Researcher: The site on WhiE I from Streptomyces mixes positive charges, prolines and greasy side chains across a loop and the neighbouring helices and strand. How can one antibody Fv suit them all?

The target sequence is MQRYAITFRVRPGTEEAVKELLMSYRPPKLHAADGTRLLGGSVFMKDGQIVRMIEIDGTLDGLIEHLSQDASIQEVERRLDEYLVEEDRRAADTPDGARAFFRRALMEHVTTRRAPDRAAAADGASS

The starting heavy and light chains are VH: EVQLVESGGGLMRPGGSLKLSCAASGFDIYEDWMSWVRQTPEKRLEWVAYIIAKTNKTYYADTEKGRFTISRDNAKNTLYLQLSSLKIEDTAMYYCVRMDNWEFAFRYWGQGTSVTVSS VL: DIKMTQSPSSMYASLGERVTFTCKASQDVDDDVSWFQQRPGKSPKTLIYRSDELADGVPSRFSGSGSGQDYSLTISSLEYEDMGVYFCLQMYDTPFTFGGGTKLELK

In silico complex, binder last:
Amino acid sequence: MQRYAITFRVRPGTEEAVKELLMSYRPPKLHAADGTRLLGGSVFMKDGQIVRMIEIDGTLDGLIEHLSQDASIQEVERRLDEYLVEEDRRAADTPDGARAFFRRALMEHVTTRRAPDRAAAADGASS
Amino acid sequence: EVQLVESGGGLMRPGGSLKLSCAASGFDIYEDWMSWVRQTPEKRLEWVAYIIAKTNKTYYADTEKGRFTISRDNAKNTLYLQLSSLKIEDTAMYYCVRMDNWEFAFRYWGQGTSVTVSS
Amino acid sequence: DIKMTQSPSSMYASLGERVTFTCKASQDVDDDVSWFQQRPGKSPKTLIYRSDELADGVPSRFSGSGSGQDYSLTISSLEYEDMGVYFCLQMYDTPFTFGGGTKLELK
């Protein structure tokens, strides 16, 4: 399982409209063309700074390509441009512009810690 | 465990009004998309309305817009459907449905509450 | 509005048979098709979402497939408990619309 996150900032006073937008869209298709699977995601906001995290099974390049061409994600990103601070706006409303935005906004993955699978642990203990 | 329990159905005359309730347990109704779906006496399923998680944003099946209103009370963990200006064709079993925002699907269905409109 | 057409309206099958239900959309619905089972006197139960994703707790003998306008639900080996009516639903665009259903009866 891989986790990736992007971060970007919205203008002061637009926070509630942005929350509504990010909660209201149809999620992207769950399978990318290269076989990458989308497994889950979260969105966080503090003081106009947004973090979008996504979990996948596959590749980063597969994820970026998939999101850049997904119709629902394209619509959300087009509407989001109204709220982004100037330096976070896309250079172009195209798949190339979306890919460039994603790579610029990509966060470094520092670490992940997870509890063990409880069902598997129970089986091992009973053996 | 998720439970959805509808209530408030009954026998009505055309032009009447009725408020359906759906008491939810096992999850926070505010955190998920919620929907109403009805099943006619001919057994056809018809989507009625949904309300988006963490918002007051609502969507309705096309015709007769303004006759029905979906809402929720987060403190009571309860979804509502206000039916107004009832017509005979509104006769149906009304189901409360929890939509999952990842699956984008009608995931959990209540048992339904029956509405009959006849003159 | 997007029309979802299910045919036939009913079918008969024997235990252990492979059964396939079909659903045709009046336009491309981008794999946003769900399948439901309704047993007599019960609420609908979700089997498949997003055309081919198996809902949690649904037996693996159920599977979904399709793309564009053409979708199907398959039971690999029919069991007695599978009797009921099967509905498809598109969630691509509002109003969300159901197919008319296909009733499955034991031969």

Modeller: Each structure and outcome we discuss is a model's prediction, and none is measured. Numbering runs sequentially along each chain.

Researcher: Light R50 hydrogen-bonds to the backbone of target P27 and P28, near the like-charged R26, while light D52 grazes H31. What's the verdict on light R50D with D52T?

Modeller: No real change in predicted binding, so the start remains the working design. The backbone bonds go, but relief from repulsion and new bonds to target L38 and K29 may compensate.

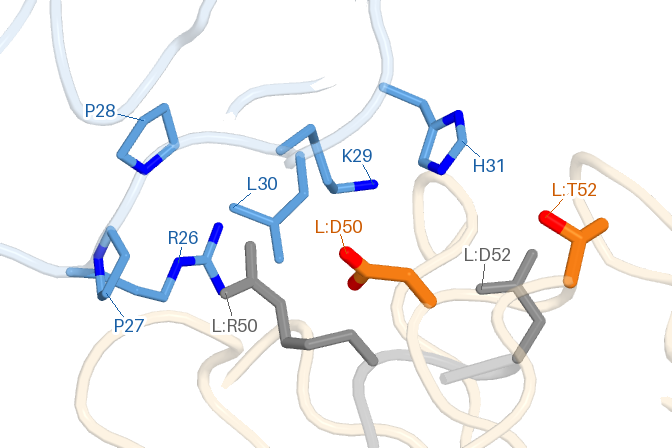
Light R50D and D52T by target R26 through H31, with old side chains gray, new ones orange and target residues blue. Dashes in these pictures mark polar contacts in a single prediction; the text follows the consensus of the predictions, so the two can differ.

Researcher: Heavy N101 brushes target P27, and heavy F104 lies against R26 and P27. How does heavy N101Y with F104W compare?

Modeller: It is predicted to bind comparably. Heavy W104 keeps the packing, and Y101 bonds to the target Y25 backbone without evident benefit.

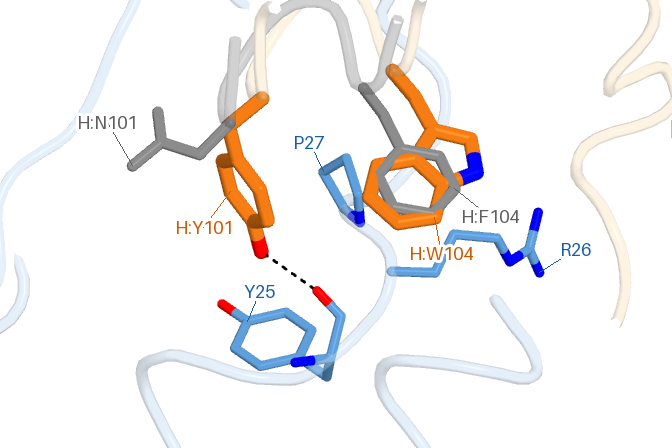
Heavy N101Y and F104W by target Y25, R26 and P27.

Researcher: Heavy I52 rests on target S24, and heavy K57 on E20. Does heavy I52A with K57Y gain affinity?

Modeller: No, predicted affinity falls sharply. The mutant cannot be placed reliably, so lost bulk and lost charge are only suspects.

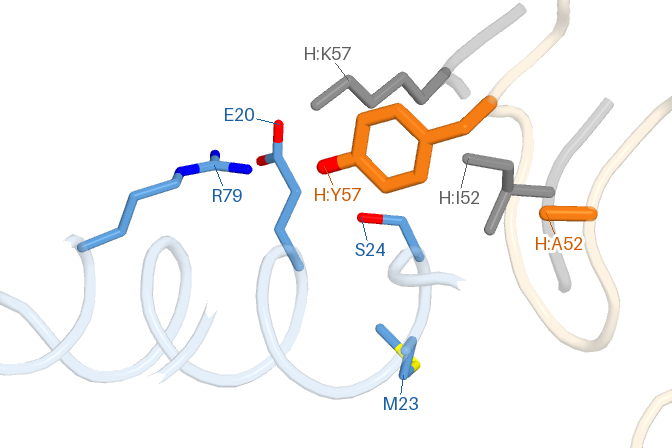
Heavy I52A and K57Y by target E20, M23, S24 and R79.

Researcher: Light E53 touches target L30 and hydrogen-bonds to H31. Would light E53I, with heavy I52S at the S24 contact, loosen the hold?

Modeller: Yes, greatly, in the prediction. The binding arrangement is again uncertain, though isoleucine's side chain cannot supply that hydrogen bond.

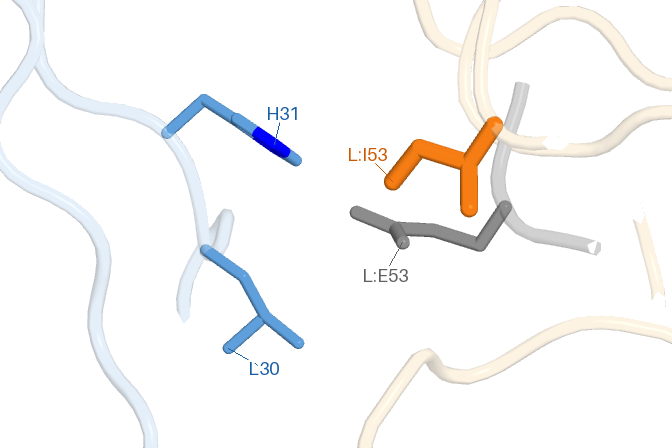
Light E53I by target L30 and H31.

Researcher: Heavy W102 covers target L30, L38, L39 and G40. Does heavy W102I, with heavy I52Q beside target S24, make a better binder?

Modeller: No, a worse one is predicted. Heavy Q52 still meets target S24, but I102 retains only L30, suggesting that a ring covers this patch better.

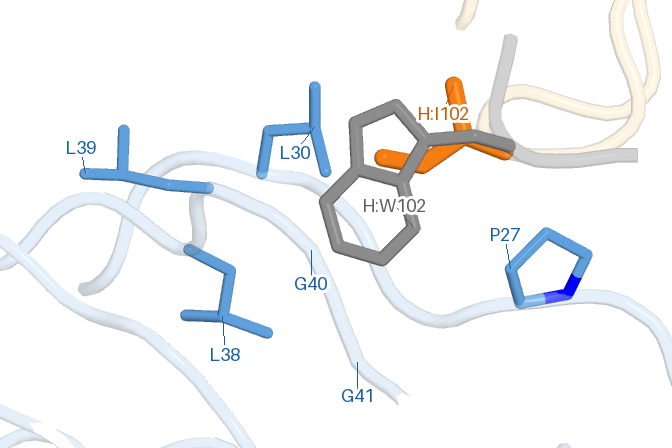
Heavy W102I by target P27, L30 and L38 through G41.

Researcher: Light D32 forms a salt bridge with target R26. What's the verdict on light D32T, plus heavy K57P at the E20 contact?

Modeller: Unfavorable, with weaker computed binding. Both new residues only graze their partners, and light D30 loses its R26 bridge too. Losing complementary charges probably hurts.

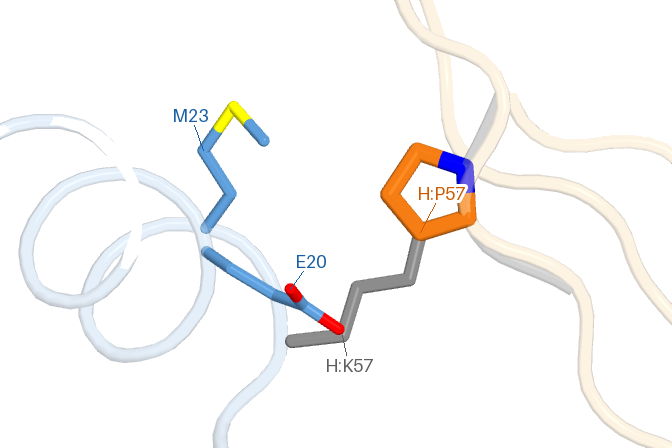
Heavy K57P by target E20 and M23, with the old binder overlaid on the new pose.

Researcher: How does the mutant compare with heavy I52L at target S24 and light E53D at L30 and H31?

Modeller: Expected binding is about level. Heavy L52 makes lighter contact, while light D53 keeps the H31 bond. Similar chemistry seems sufficient.

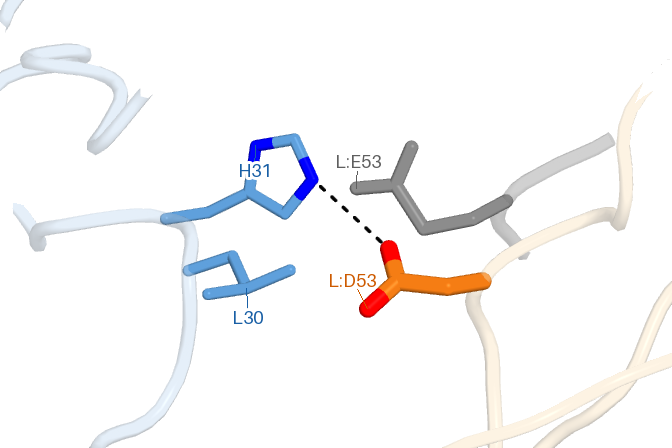
Light E53D by target L30 and H31.

Researcher: Light M91 skims target R26. Does light M91W gain affinity when paired with light E53L at the H31 contact?

Modeller: No, modelled affinity drops steeply. The H31 bond disappears, as does light R50's bond to target P27, and light W91 only brushes P27. Either substitution could be responsible.

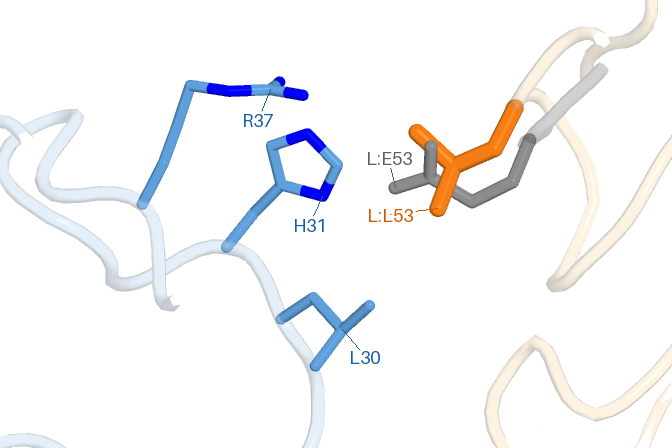
Light E53L by target L30, H31 and R37.

Researcher: Heavy A53 just reaches target M23. Would heavy A53R, with light D32I at the R26 bridge, loosen the hold?

Modeller: Yes, the predicted hold is far looser. Heavy R53 adds little contact. Light I32 packs against target R26, but both bridges to that arginine vanish, suggesting packing cannot replace charge.

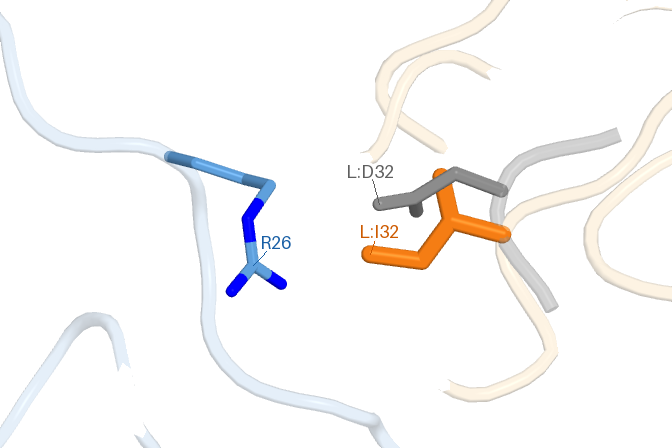
Light D32I by target R26.

Researcher: Do heavy W102F, on the target's leucine patch, and light D32E, at its R26, make a better binder?

Modeller: Yes, by prediction, and this mutant becomes the working design. Both keep their contacts, while light D31 gains a bridge to target K29 and light Y92 packs against R26. A smaller ring and longer acid may seat the loop better, though I cannot divide the credit.

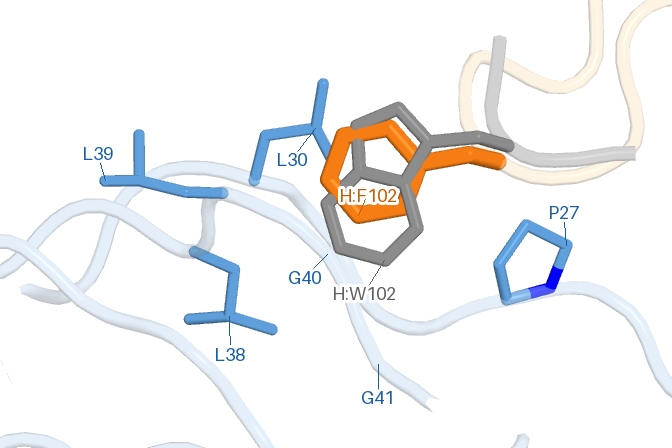
Heavy W102F by target P27, L30 and L38 through G41.

Researcher: Light E32 and Y92 now both contact target R26. What's the verdict on light E32P with Y92L?

Modeller: Predicted binding is weaker. Both barely reach target R26, and its salt bridges are gone, which again points to a need for the acid.

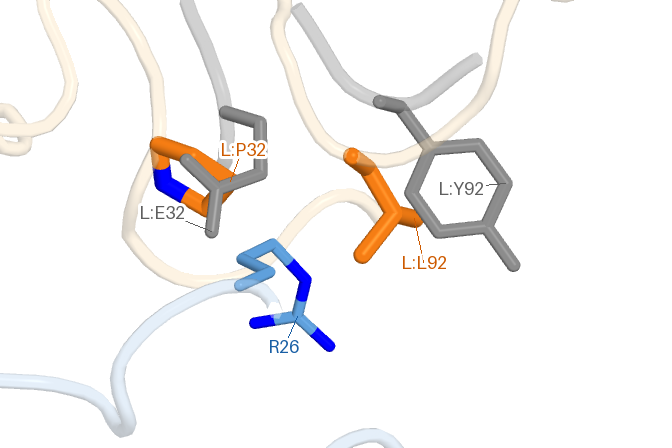
Light E32P and Y92L by target R26.

Researcher: Light D30 bridges target R26 and K29. How does light D30Y compare, combined with light R50E at the P27 and P28 backbone?

Modeller: It is expected to bind much worse. Those bridges and backbone bonds give way to mere contact with target K29. An acid at light 50 was tolerated earlier, so I suspect D30Y more.

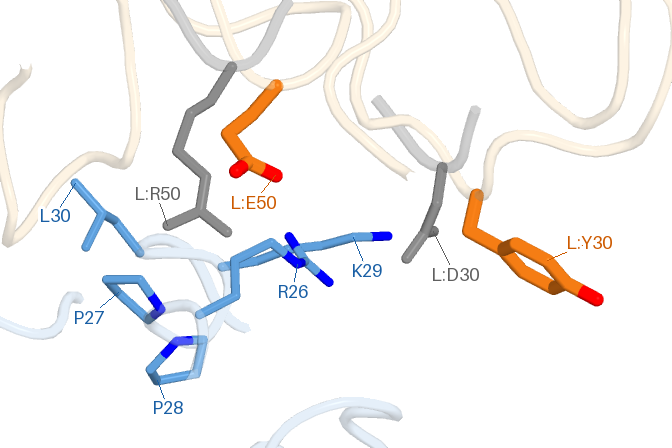
Light D30Y and R50E by target R26 through L30.

Researcher: Does light D31V, at the bridge to target K29, gain affinity together with heavy A53G, at the fringe of M23?

Modeller: No, computed affinity is essentially unchanged, and the working design stays. Light V31 packs against target K29 instead, so that bridge looks dispensable.

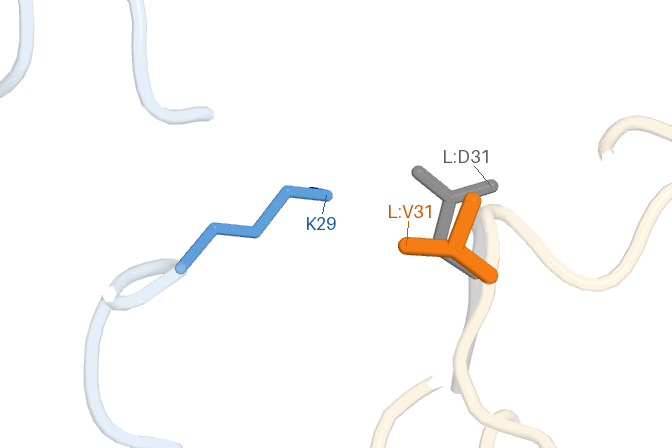
Light D31V by target K29.

Researcher: Would light R50D, at the target loop's backbone, loosen the hold alongside light E53Y, at H31?

Modeller: Yes, severely, in the model. Light Y53 lies against target L30 and H31 without the hydrogen bond, and several salt bridges disappear. R50D was tolerated in an earlier pairing, which casts suspicion on E53Y or the combination.

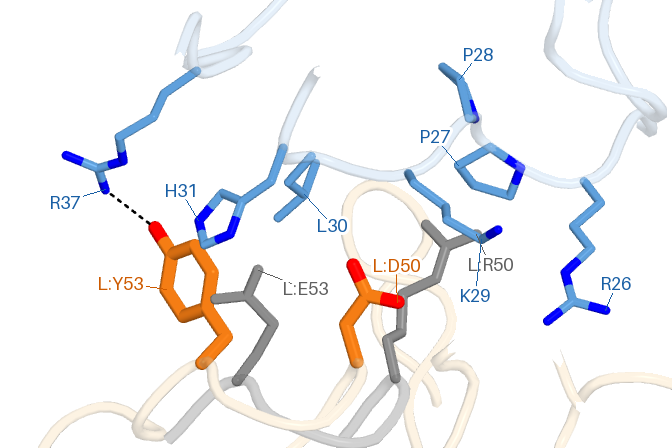
Light R50D and E53Y by target R26 through H31 and R37.

Researcher: Heavy F102 covers the target's leucine patch, and heavy A53 grazes M23. Does heavy F102D with A53V make a better binder?

Modeller: No, a far worse one is predicted. Heavy V53 has no stable contact, and D102 leaves the patch, probably because burying a charge against leucines is costly.

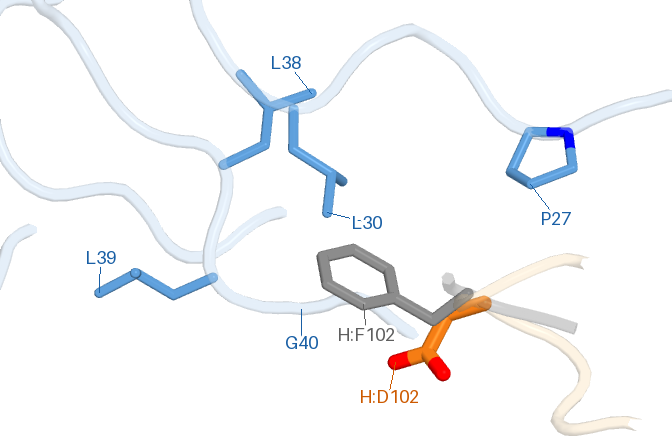
Heavy F102D by target P27, L30, L38, L39 and G40.

Researcher: What's the verdict on heavy F102W at that patch, with heavy F104A at target R26 and P27?

Modeller: Much weaker predicted binding. Tryptophan covers the patch as before, but heavy A104 loses target R26. The missing ring at 104 is the likelier cause.

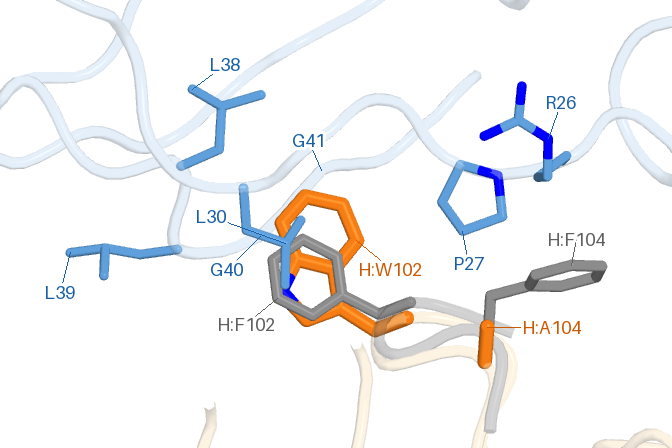
Heavy F102W and F104A by target R26, P27, L30 and L38 through G41.

Researcher: Heavy I29 and D32 make no lasting contact with the target. How does heavy I29F with D32Q compare?

Modeller: It is predicted to bind better and becomes the working design. Neither new residue contacts the target steadily. Light D30, E32 and R50 engage target K29 more while light D31 lets go, but the contacts don't establish a cause.

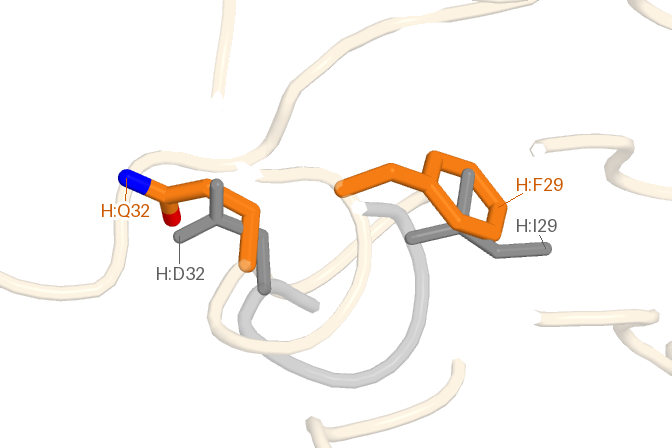
Heavy I29F and D32Q, with no target residue near enough to draw.

Researcher: Which design is best overall, and what does this target want?

Modeller: That mutant is, carrying heavy I29F, D32Q and W102F with light D32E. It has a confidently modelled interface and better predicted binding than the start.

Its sequences are VH: EVQLVESGGGLMRPGGSLKLSCAASGFDFYEQWMSWVRQTPEKRLEWVAYIIAKTNKTYYADTEKGRFTISRDNAKNTLYLQLSSLKIEDTAMYYCVRMDNFEFAFRYWGQGTSVTVSS VL: DIKMTQSPSSMYASLGERVTFTCKASQDVDDEVSWFQQRPGKSPKTLIYRSDELADGVPSRFSGSGSGQDYSLTISSLEYEDMGVYFCLQMYDTPFTFGGGTKLELK

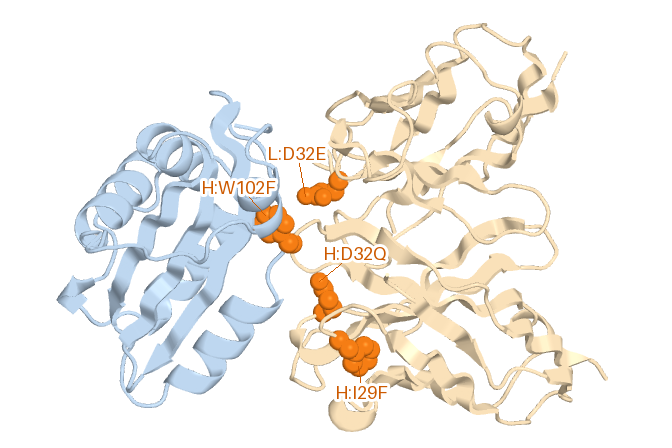
The final complex, with the target pale blue, the binder pale orange and substituted side chains as orange spheres.

Modeller: The predictions favor aromatic rings at heavy 102, over target L30 and L38 through G40, and at heavy 104, against R26 and P27. They favor acids at light 30 and 32 for target R26 and K29, and at light 53 to hydrogen-bond with H31. Along the target helix, they support isoleucine or leucine at heavy 52 by S24 and lysine at heavy 57 by E20. Light 31 appears more forgiving.

Avoid charge on the leucine patch, small side chains at heavy 52 and 104, and hydrophobic replacements for those three acids. Because the substitutions come in pairs, each preference remains an inference.